# Side-chain swaps in a minibinder against an ADP-ribosyltransferase

The site on this ADP-ribosyltransferase poses a mixed chemical problem. Its helices present leucines and aromatic rings beside charged side chains, while its loops expose acidic groups and bare backbone. A binder has to cover the nonpolar surface without stripping water from polar groups that it cannot pair.

Target sequence: MAPRLFHGGVSGLRPGDLISPGHERSHHDGCPWCEARARGEAHQGVDGPSQRPERVYATPNRLYAKHYASLYGRGDLYRVEPVGDLERSTEDTIETWCAPALRVIAAVDRAVLLTPSERRRLLREWGDADRAAGVTAHG

The starting binder had 63 residues, arranged as two helices joined by a loop.

Starting sequence: MSELEKLLKELEEKKEELKEEINRMYKEAKEKGESPYSAAIGEVTYEFVDVSYAYDKVKKLLE

The two are predicted to dock like this:
């Protein structure tokens, strides 16, 4: 059985919707992704680097995906399936995969925030993964 | 300006400051060839999330 993959992202996507790279340049009328971006709820809520601009990212770690959903200022957590070839991310220390696109299977949580205990669990797990990968703290 | 309006403005300013810091950290990691998806950046984003949530709540009270 394949592991379940999650994606934390823009609010308002529904089952069957496609999460694609380059949506910030898209002209998709009525697209929930483009509309959310226009409201300032775009994928990265903050300007972040795109390591593989032709890819979108998903992870079996629900807390890690939930963290990214929270960056949209009340983003949603989705269970997704990959569309196209699935590759392991080499830049995430927590298990993460990327693909040309993701299809939404279900919205697992909407308008997510992590509780204090969830934050502590994720930061502990993430910090352990960073140390195992040799990532240094920035100072 | 009401106290709520003053608070909203302060939260907006802090929100933008944190967004800029997070983006700077991403850019620095990329320039160094390091992972931009580190726990250190993750921790800073929790403050951004909390301030953003407070901002949204105060804004709703003013509408």
């Amino acid at each position: 059985m394949a592991p379940r993959l999650f994606h934390g992202g823009v609010s308002g996507l529904r089952p069957g919707d496609l999460i694609s790279p380059g949506h910030e340049r898209s002209h998709h009328d009525g697209c929930p992704w483009c509309e959310a971006r226009a409201r300032g709820e775009a994928h990265q809520g903050v300007d972040g680097p795109s390591q593989r601009p032709e890819r979108v990212y998903a992870t079996p770690n629900r807390l890690y995906a939930k963290h990214y959903a929270s960056l949209y200022g009340r983003g949603d957590l989705y269970r997704v399936e990959p569309v196209g070839d699935l590759e392991r991310s080499t830049e995430d220390t927590i298990e993460t995969w990327c693909a040309p696109a993701l299809r939404v299977i279900a919205a697992v949580d909407r308008a997510v925030l992590l509780t204090p205990s969830e934050r502590r669990r994720l930061l502990r797990e993430w910090g352990d993964a960073d140390r195992a990968a040799g990532v240094t703290a920035h100072g | 300006m009401s106290e709520l309006e003053k608070l909203l403005k302060e939260l907006e300013e802090k929100k933008e400051e944190l967004k800029e810091e997070i983006n700077r950290m991403y850019k620095e990691a990329k320039e160094k060839g390091e992972s931009p998806y580190s726990a250190a950046i993750g921790e800073v984003t929790y403050e951004f999330v909390d301030v953003s949530y407070a901002y949204d709540k105060v804004k709703k009270l003013l509408e």

All structures and outcomes here came from computation, and none was measured in an assay. Each step applied one or more swaps to the baseline, the best binder up to that point.

## Step 1: K30R and A39E

With K30R and A39E, predicted affinity decreased. The binder's A39, in helix 2, had rested against target W126 and hydrogen-bonded through its backbone to target D130, while binder K30, in helix 1, had no regular partner. The variant could not be placed reliably, so repulsion between the new glutamate and D130 is only a possible cause.

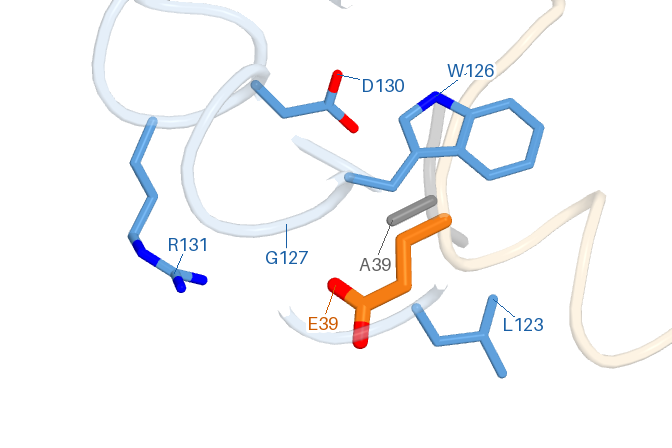
A39E beside target W126 and D130, with the old side chain gray, the new one orange and target residues blue. These views use one predicted model apiece and draw its polar contacts as dashes; the text follows the consensus of the predictions, so the two can differ.

## Step 2: Y26L and A39H

The Y26L and A39H variant ranked worse than the baseline. Y26, in the binder's first helix, had covered target loop residues D47, G48 and P49. No dependable pose emerged to show whether losing that ring or enlarging the alanine mattered more.

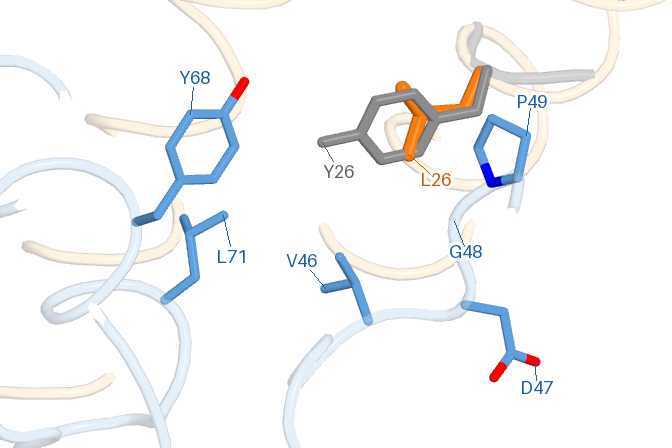
Y26L near target D47, G48 and P49, with the variant laid onto the earlier design's pose.

## Step 3: A39V and D56W

Pairing A39V with D56W scored below the baseline. Binder D56, in helix 2, had made no lasting contact, which casts suspicion on the branched valine beside target W126. The variant's placement was too uncertain to confirm this.

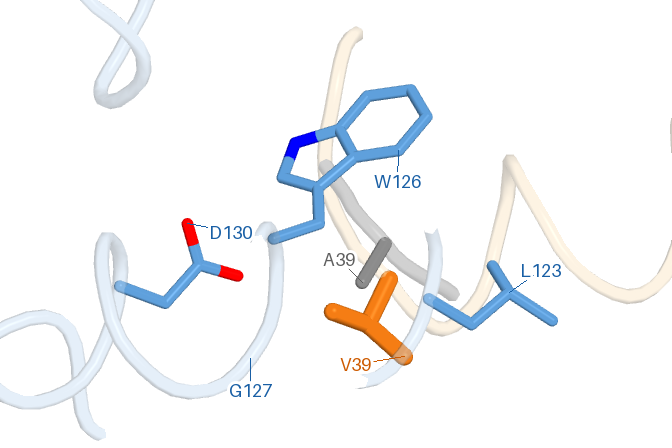
A39V with target L123, W126, G127 and D130.

## Step 4: K19I, E34F and F48I

K19I, E34F and F48I left the ranking about the same and were not kept. Binder K19 and F48, one on each helix, had both touched target V46, and neither isoleucine found a steady partner. The pose shifted, and F34 in the binder's loop settled against target T136, perhaps offsetting the losses.

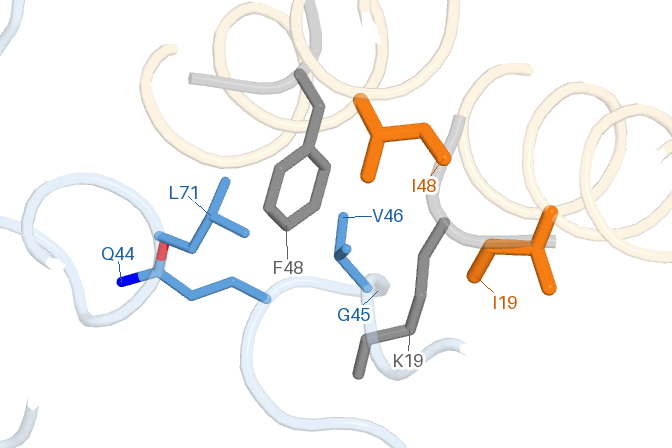
F48I and K19I near target Q44, G45 and V46.

## Step 5: Y46F

Y46F increased predicted affinity greatly and became the baseline. In helix 2, the binder's tyrosine had lain against target H67, L114, R119 and L123. Phenylalanine kept those neighbors and also reached target L122. The two side chains differ only by a hydroxyl, so this largely nonpolar pocket probably penalized burying that polar group and seated the plain ring better.

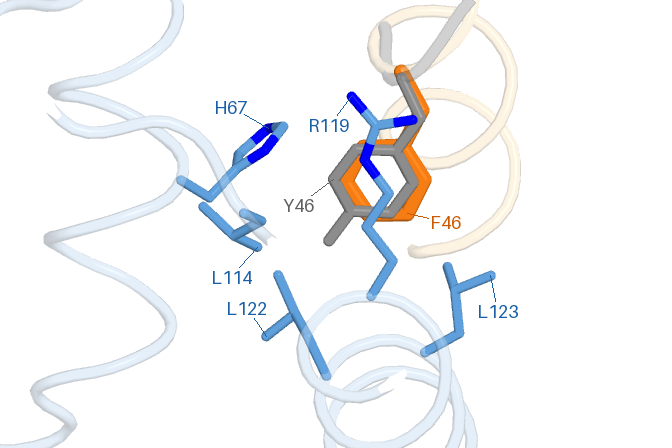
Y46F among target H67, L114, R119, L122 and L123.

## Step 6: K15T, Y26L and D50E

Together, K15T, Y26L and D50E ranked far worse. The binder shifted, and its L26 met target W33 instead of the D47 to P49 stretch. Binder E50, in helix 2, preserved the salt bridge to target R119, and position 15 in helix 1 remained without a steady contact. The loss could not be assigned to one swap.

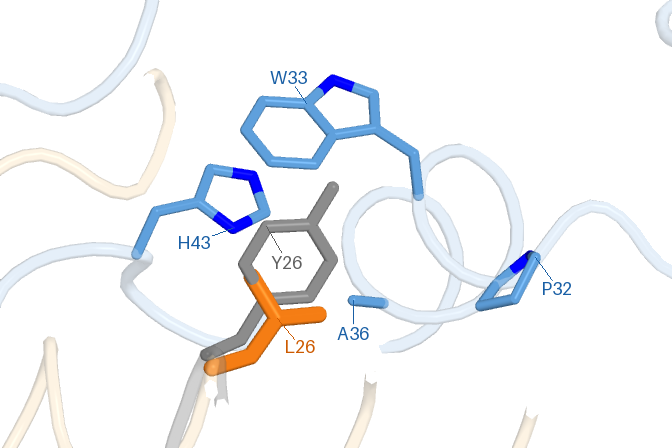
Y26L near target P32 and W33, with the old binder laid onto the new pose.

## Step 7: K30V, P36K and T45I

Predicted affinity decreased with K30V, P36K and T45I. In the binder's loop, K36 replaced proline's packing against target P49 with a hydrogen bond to its backbone and a salt bridge to target E91. However, binder I45 lost threonine's contact with target L71, and binder V30 had no regular partner. The new polar bonds apparently did not repay the lost packing or loop rigidity.

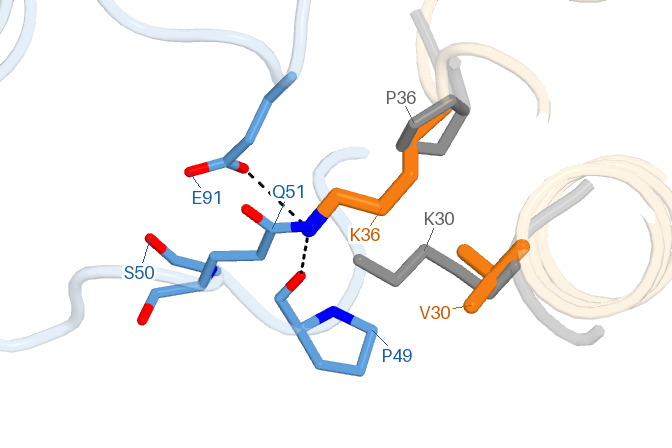
P36K and K30V with target P49 and E91.

## Step 8: E43F and F46Y

The combination of E43F and F46Y scored far below the baseline. Both helix 2 positions had touched target L123, and the variant had no trustworthy pose. Restoring the hydroxyl removed in step 5 could explain the drop, leaving the effect of E43F unknown.

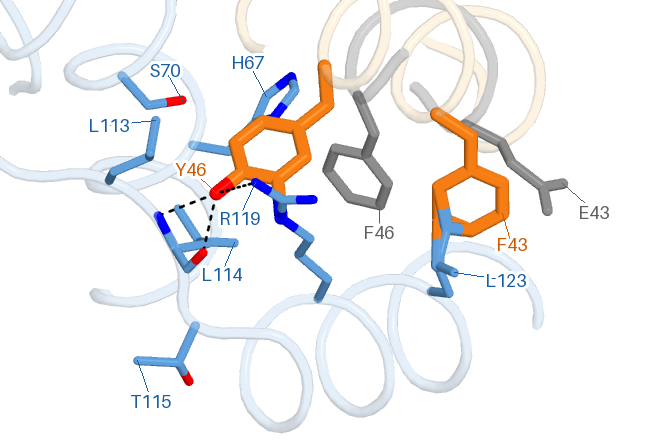
F46Y and E43F near target H67, R119 and L123.

## Step 9: E43M and S52Y

After E43M and S52Y, predicted affinity was essentially unchanged, so the baseline stayed. Binder M43 leaned on target L123 as glutamate had, suggesting that this contact did not need a negative charge. Further along helix 2, Y52 packed against and hydrogen-bonded to target Q44, where serine had only grazed target H43, yet no net benefit followed.

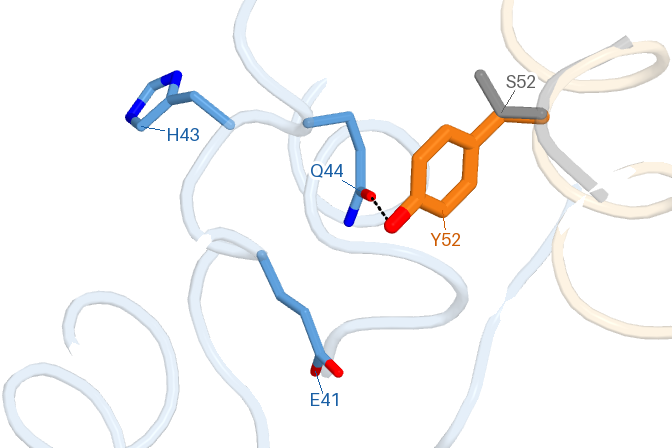
S52Y with target E41, H43 and Q44.

## Step 10: A39P

A39P alone ranked far worse. Proline still touched target W126 and D130, but the binder's backbone hydrogen bond to D130 disappeared. Proline has no amide hydrogen to donate, and both that lack and its bulkier ring probably contributed.

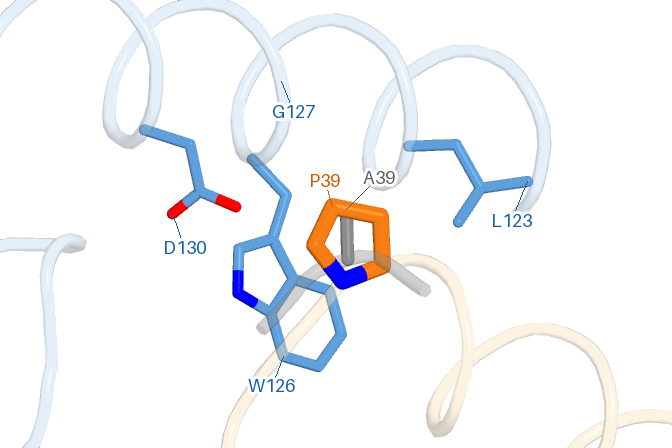
A39P beside target W126 and D130.

## Step 11: D50E

The single swap D50E decreased predicted affinity. Glutamate retained the salt bridge to target R119 and added packing there, while binder Y53 gained a hydrogen bond to target R74. These contacts do not explain the decline, though a longer, more flexible side chain may cost more to hold in place.

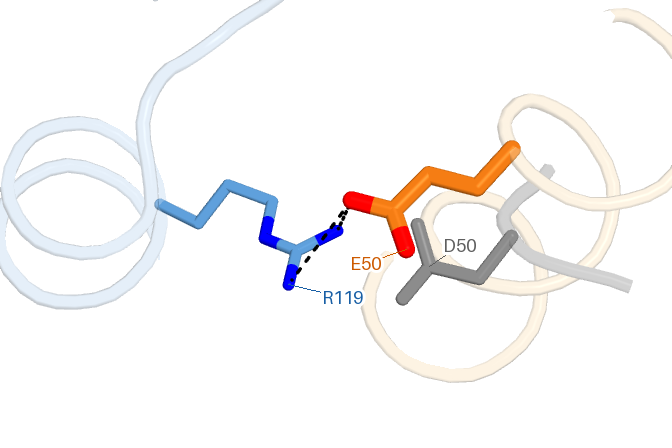
D50E next to target R119.

## Step 12: F46L

F46L scored below the baseline. Leucine stayed in touch with target H67, R119 and L123 but no longer reached L114 or L122. Being nonpolar was apparently not enough, and the broader phenyl ring probably filled the pocket more completely.

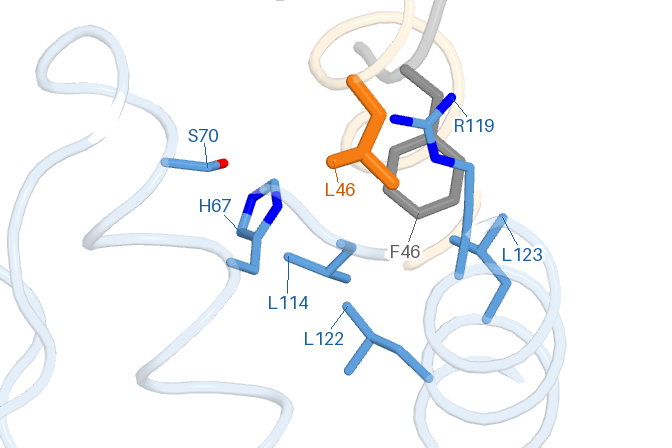
F46L among target H67, L114, L122 and L123.

## Step 13: A39L

With A39L, predicted affinity decreased sharply. Leucine kept alanine's contact with target W126 and its backbone bond to target D130. Contacts changed elsewhere, however: binder E43 left target L123, and binder Y37 exchanged its hydrogen bond to target P49 for packing. Extra bulk at position 39 seems to have disturbed the surrounding fit.

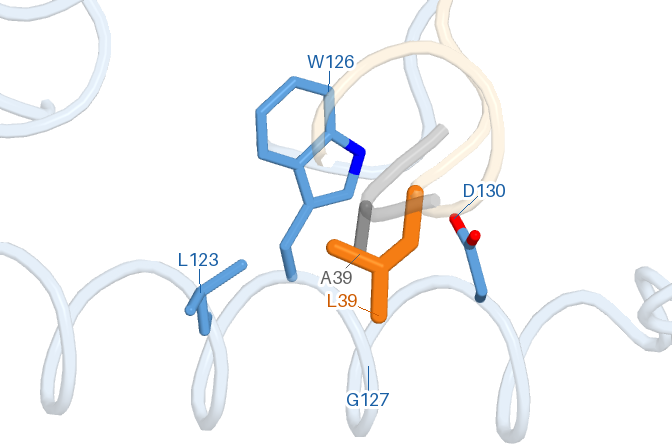
A39L with target L123, W126 and D130.

## Step 14: K15R and Y37W

K15R with Y37W ranked better, and both entered the baseline. In the binder's loop, W37 kept tyrosine's packing against target E91 and D92, spread onto target W33, G48 and P49, and added backbone hydrogen bonds to target E91 and T93. Binder R15 only brushed target D29 and G30. The larger ring is the likelier contributor, although neither swap was tested alone.

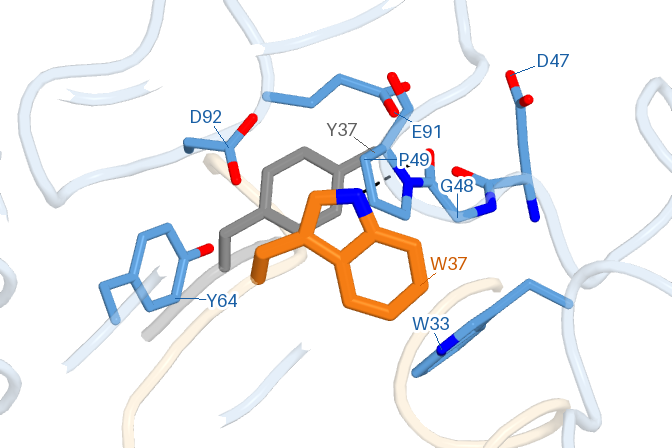
Y37W among target W33, P49, E91 and D92.

## Step 15: K19F, G42W and D50N

The K19F, G42W and D50N variant scored far below the baseline. Binder K19 and D50 had formed salt bridges with target E35 and R119, respectively, and G42 in helix 2 had lightly touched target W126. Removing both charges and crowding W126 are plausible causes, but no reliable pose was available to check them.

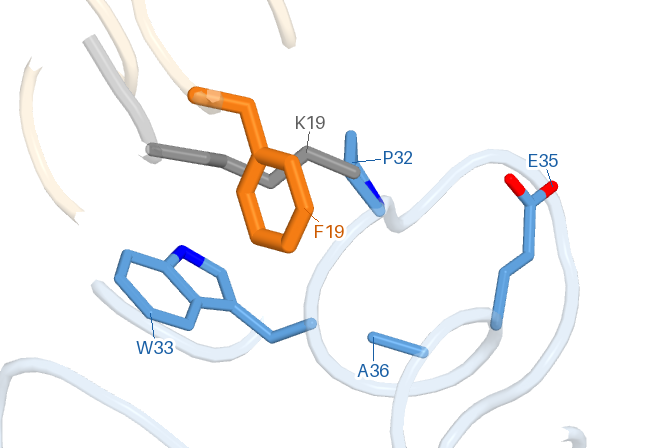
K19F near target P32, W33 and E35.

## Step 16: Y26F, G42A and F46Y

A large decrease in predicted affinity followed Y26F, G42A and F46Y. In a shifted pose, binder F26 lacked tyrosine's hydrogen bond to target E91, and binder A42 pressed against target W126. Binder Y46 hydrogen-bonded to target H67 but lost target L122. This matched tyrosine's earlier disadvantage, though the other swaps may have added to it.

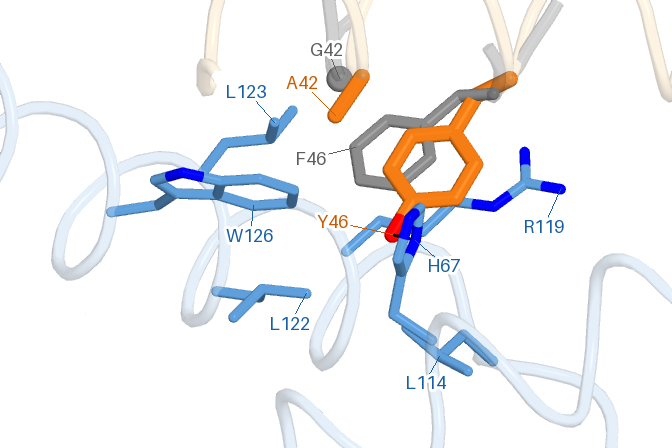
F46Y and G42A with target H67, L122 and W126.

## Step 17: E34L and F48N

E34L and F48N together ranked worse. Binder E34 had hydrogen-bonded to target T136, whereas leucine merely skimmed target G134. Binder position 48 traded aromatic packing against target P32 for an asparagine contact with target V46. Either the missing hydrogen bond or the smaller nonpolar surface could have been responsible.

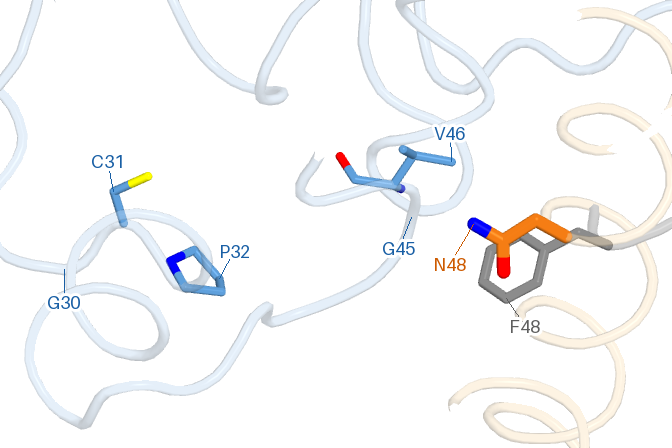
F48N near target P32 and V46.

## Step 18: Y26K, W37R and E43K

Y26K, W37R and E43K scored above the baseline and were all carried forward. The pose shifted, with binder R37 lying against target Y57, E91 and D92 and forming a salt bridge to D92. Binder K43 maintained the contact with target L123, while K26 gave up most of tyrosine's contacts. Added positive charge may have suited the target's acidic loop, but no swap was isolated.

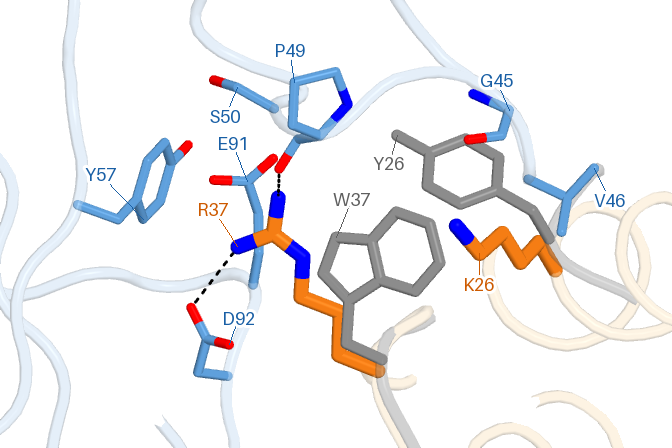
W37R and Y26K with target V46, Y57, E91 and D92.

## Step 19: N23V and R37Y

N23V and R37Y ranked about level with the baseline and were not adopted. Binder position 23, in helix 1, stayed at the fringe near target G45. Binder Y37 lost the salt bridge and the contact with target Y57, but kept the packing against target E91 and D92 and the backbone bond to target W126. Those shared contacts may matter more than arginine's charge.

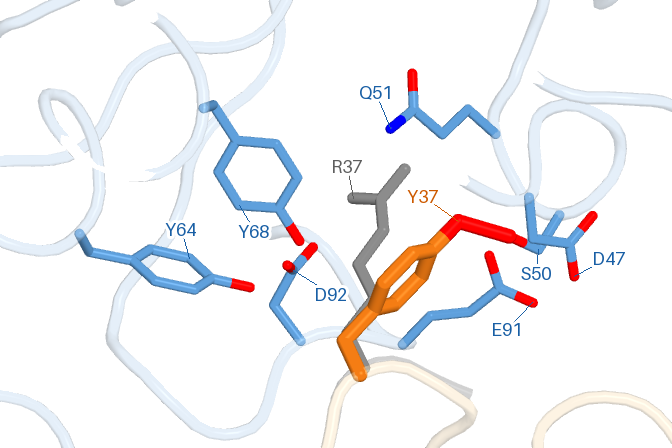
R37Y near target Y64, E91 and D92.

## The resulting design

The best design came from step 18 and ranked far better than the start. It differed by K15R, Y26K, Y37R, E43K and Y46F, and its interface was predicted with confidence.

Final sequence: MSELEKLLKELEEKREELKEEINRMKKEAKEKGESPRSAAIGKVTFEFVDVSYAYDKVKKLLE

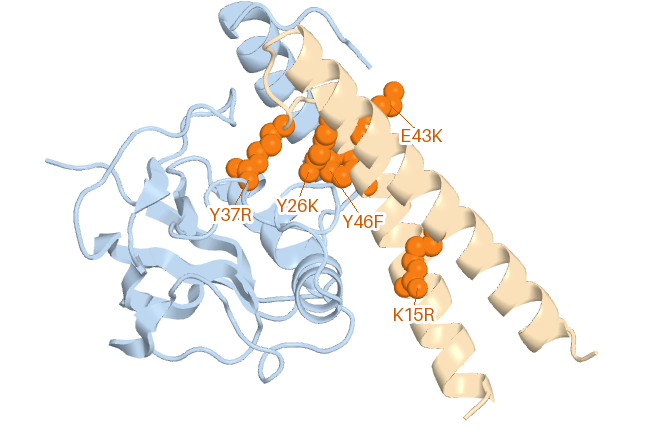
The whole final complex, with the target pale blue, the binder pale orange and side chains that differ from the start as orange spheres.

## What this target wants from a binder

The clearest predicted preferences lay along the binder's second helix. At position 46 the predictions favored phenylalanine, set against target H67, R119, L122 and L123. At position 39 they favored alanine, small enough to lie beside target W126 while its backbone bonded to target D130. At position 50, aspartate ranked above glutamate as the partner for target R119.

The binder's loop supplied further contacts, with E34 bonding to target T136 and positions 35 to 37 meeting target E91. Position 37 accepted tyrosine, tryptophan or arginine, all large side chains with flat groups. Nearby, position 43 accepted glutamate, methionine or lysine against target L123, suggesting that a flexible carbon chain mattered more than charge.

The predictions argued against tyrosine or leucine at binder position 46, proline or added bulk at 39, and a longer acid at 50. Keeping the binder's P36, G42 and T45 also looked prudent, although they were changed only in combinations. Extra contacts often failed to increase predicted affinity, so the predictions favored preserving the fit at the main positions over adding bonds around them.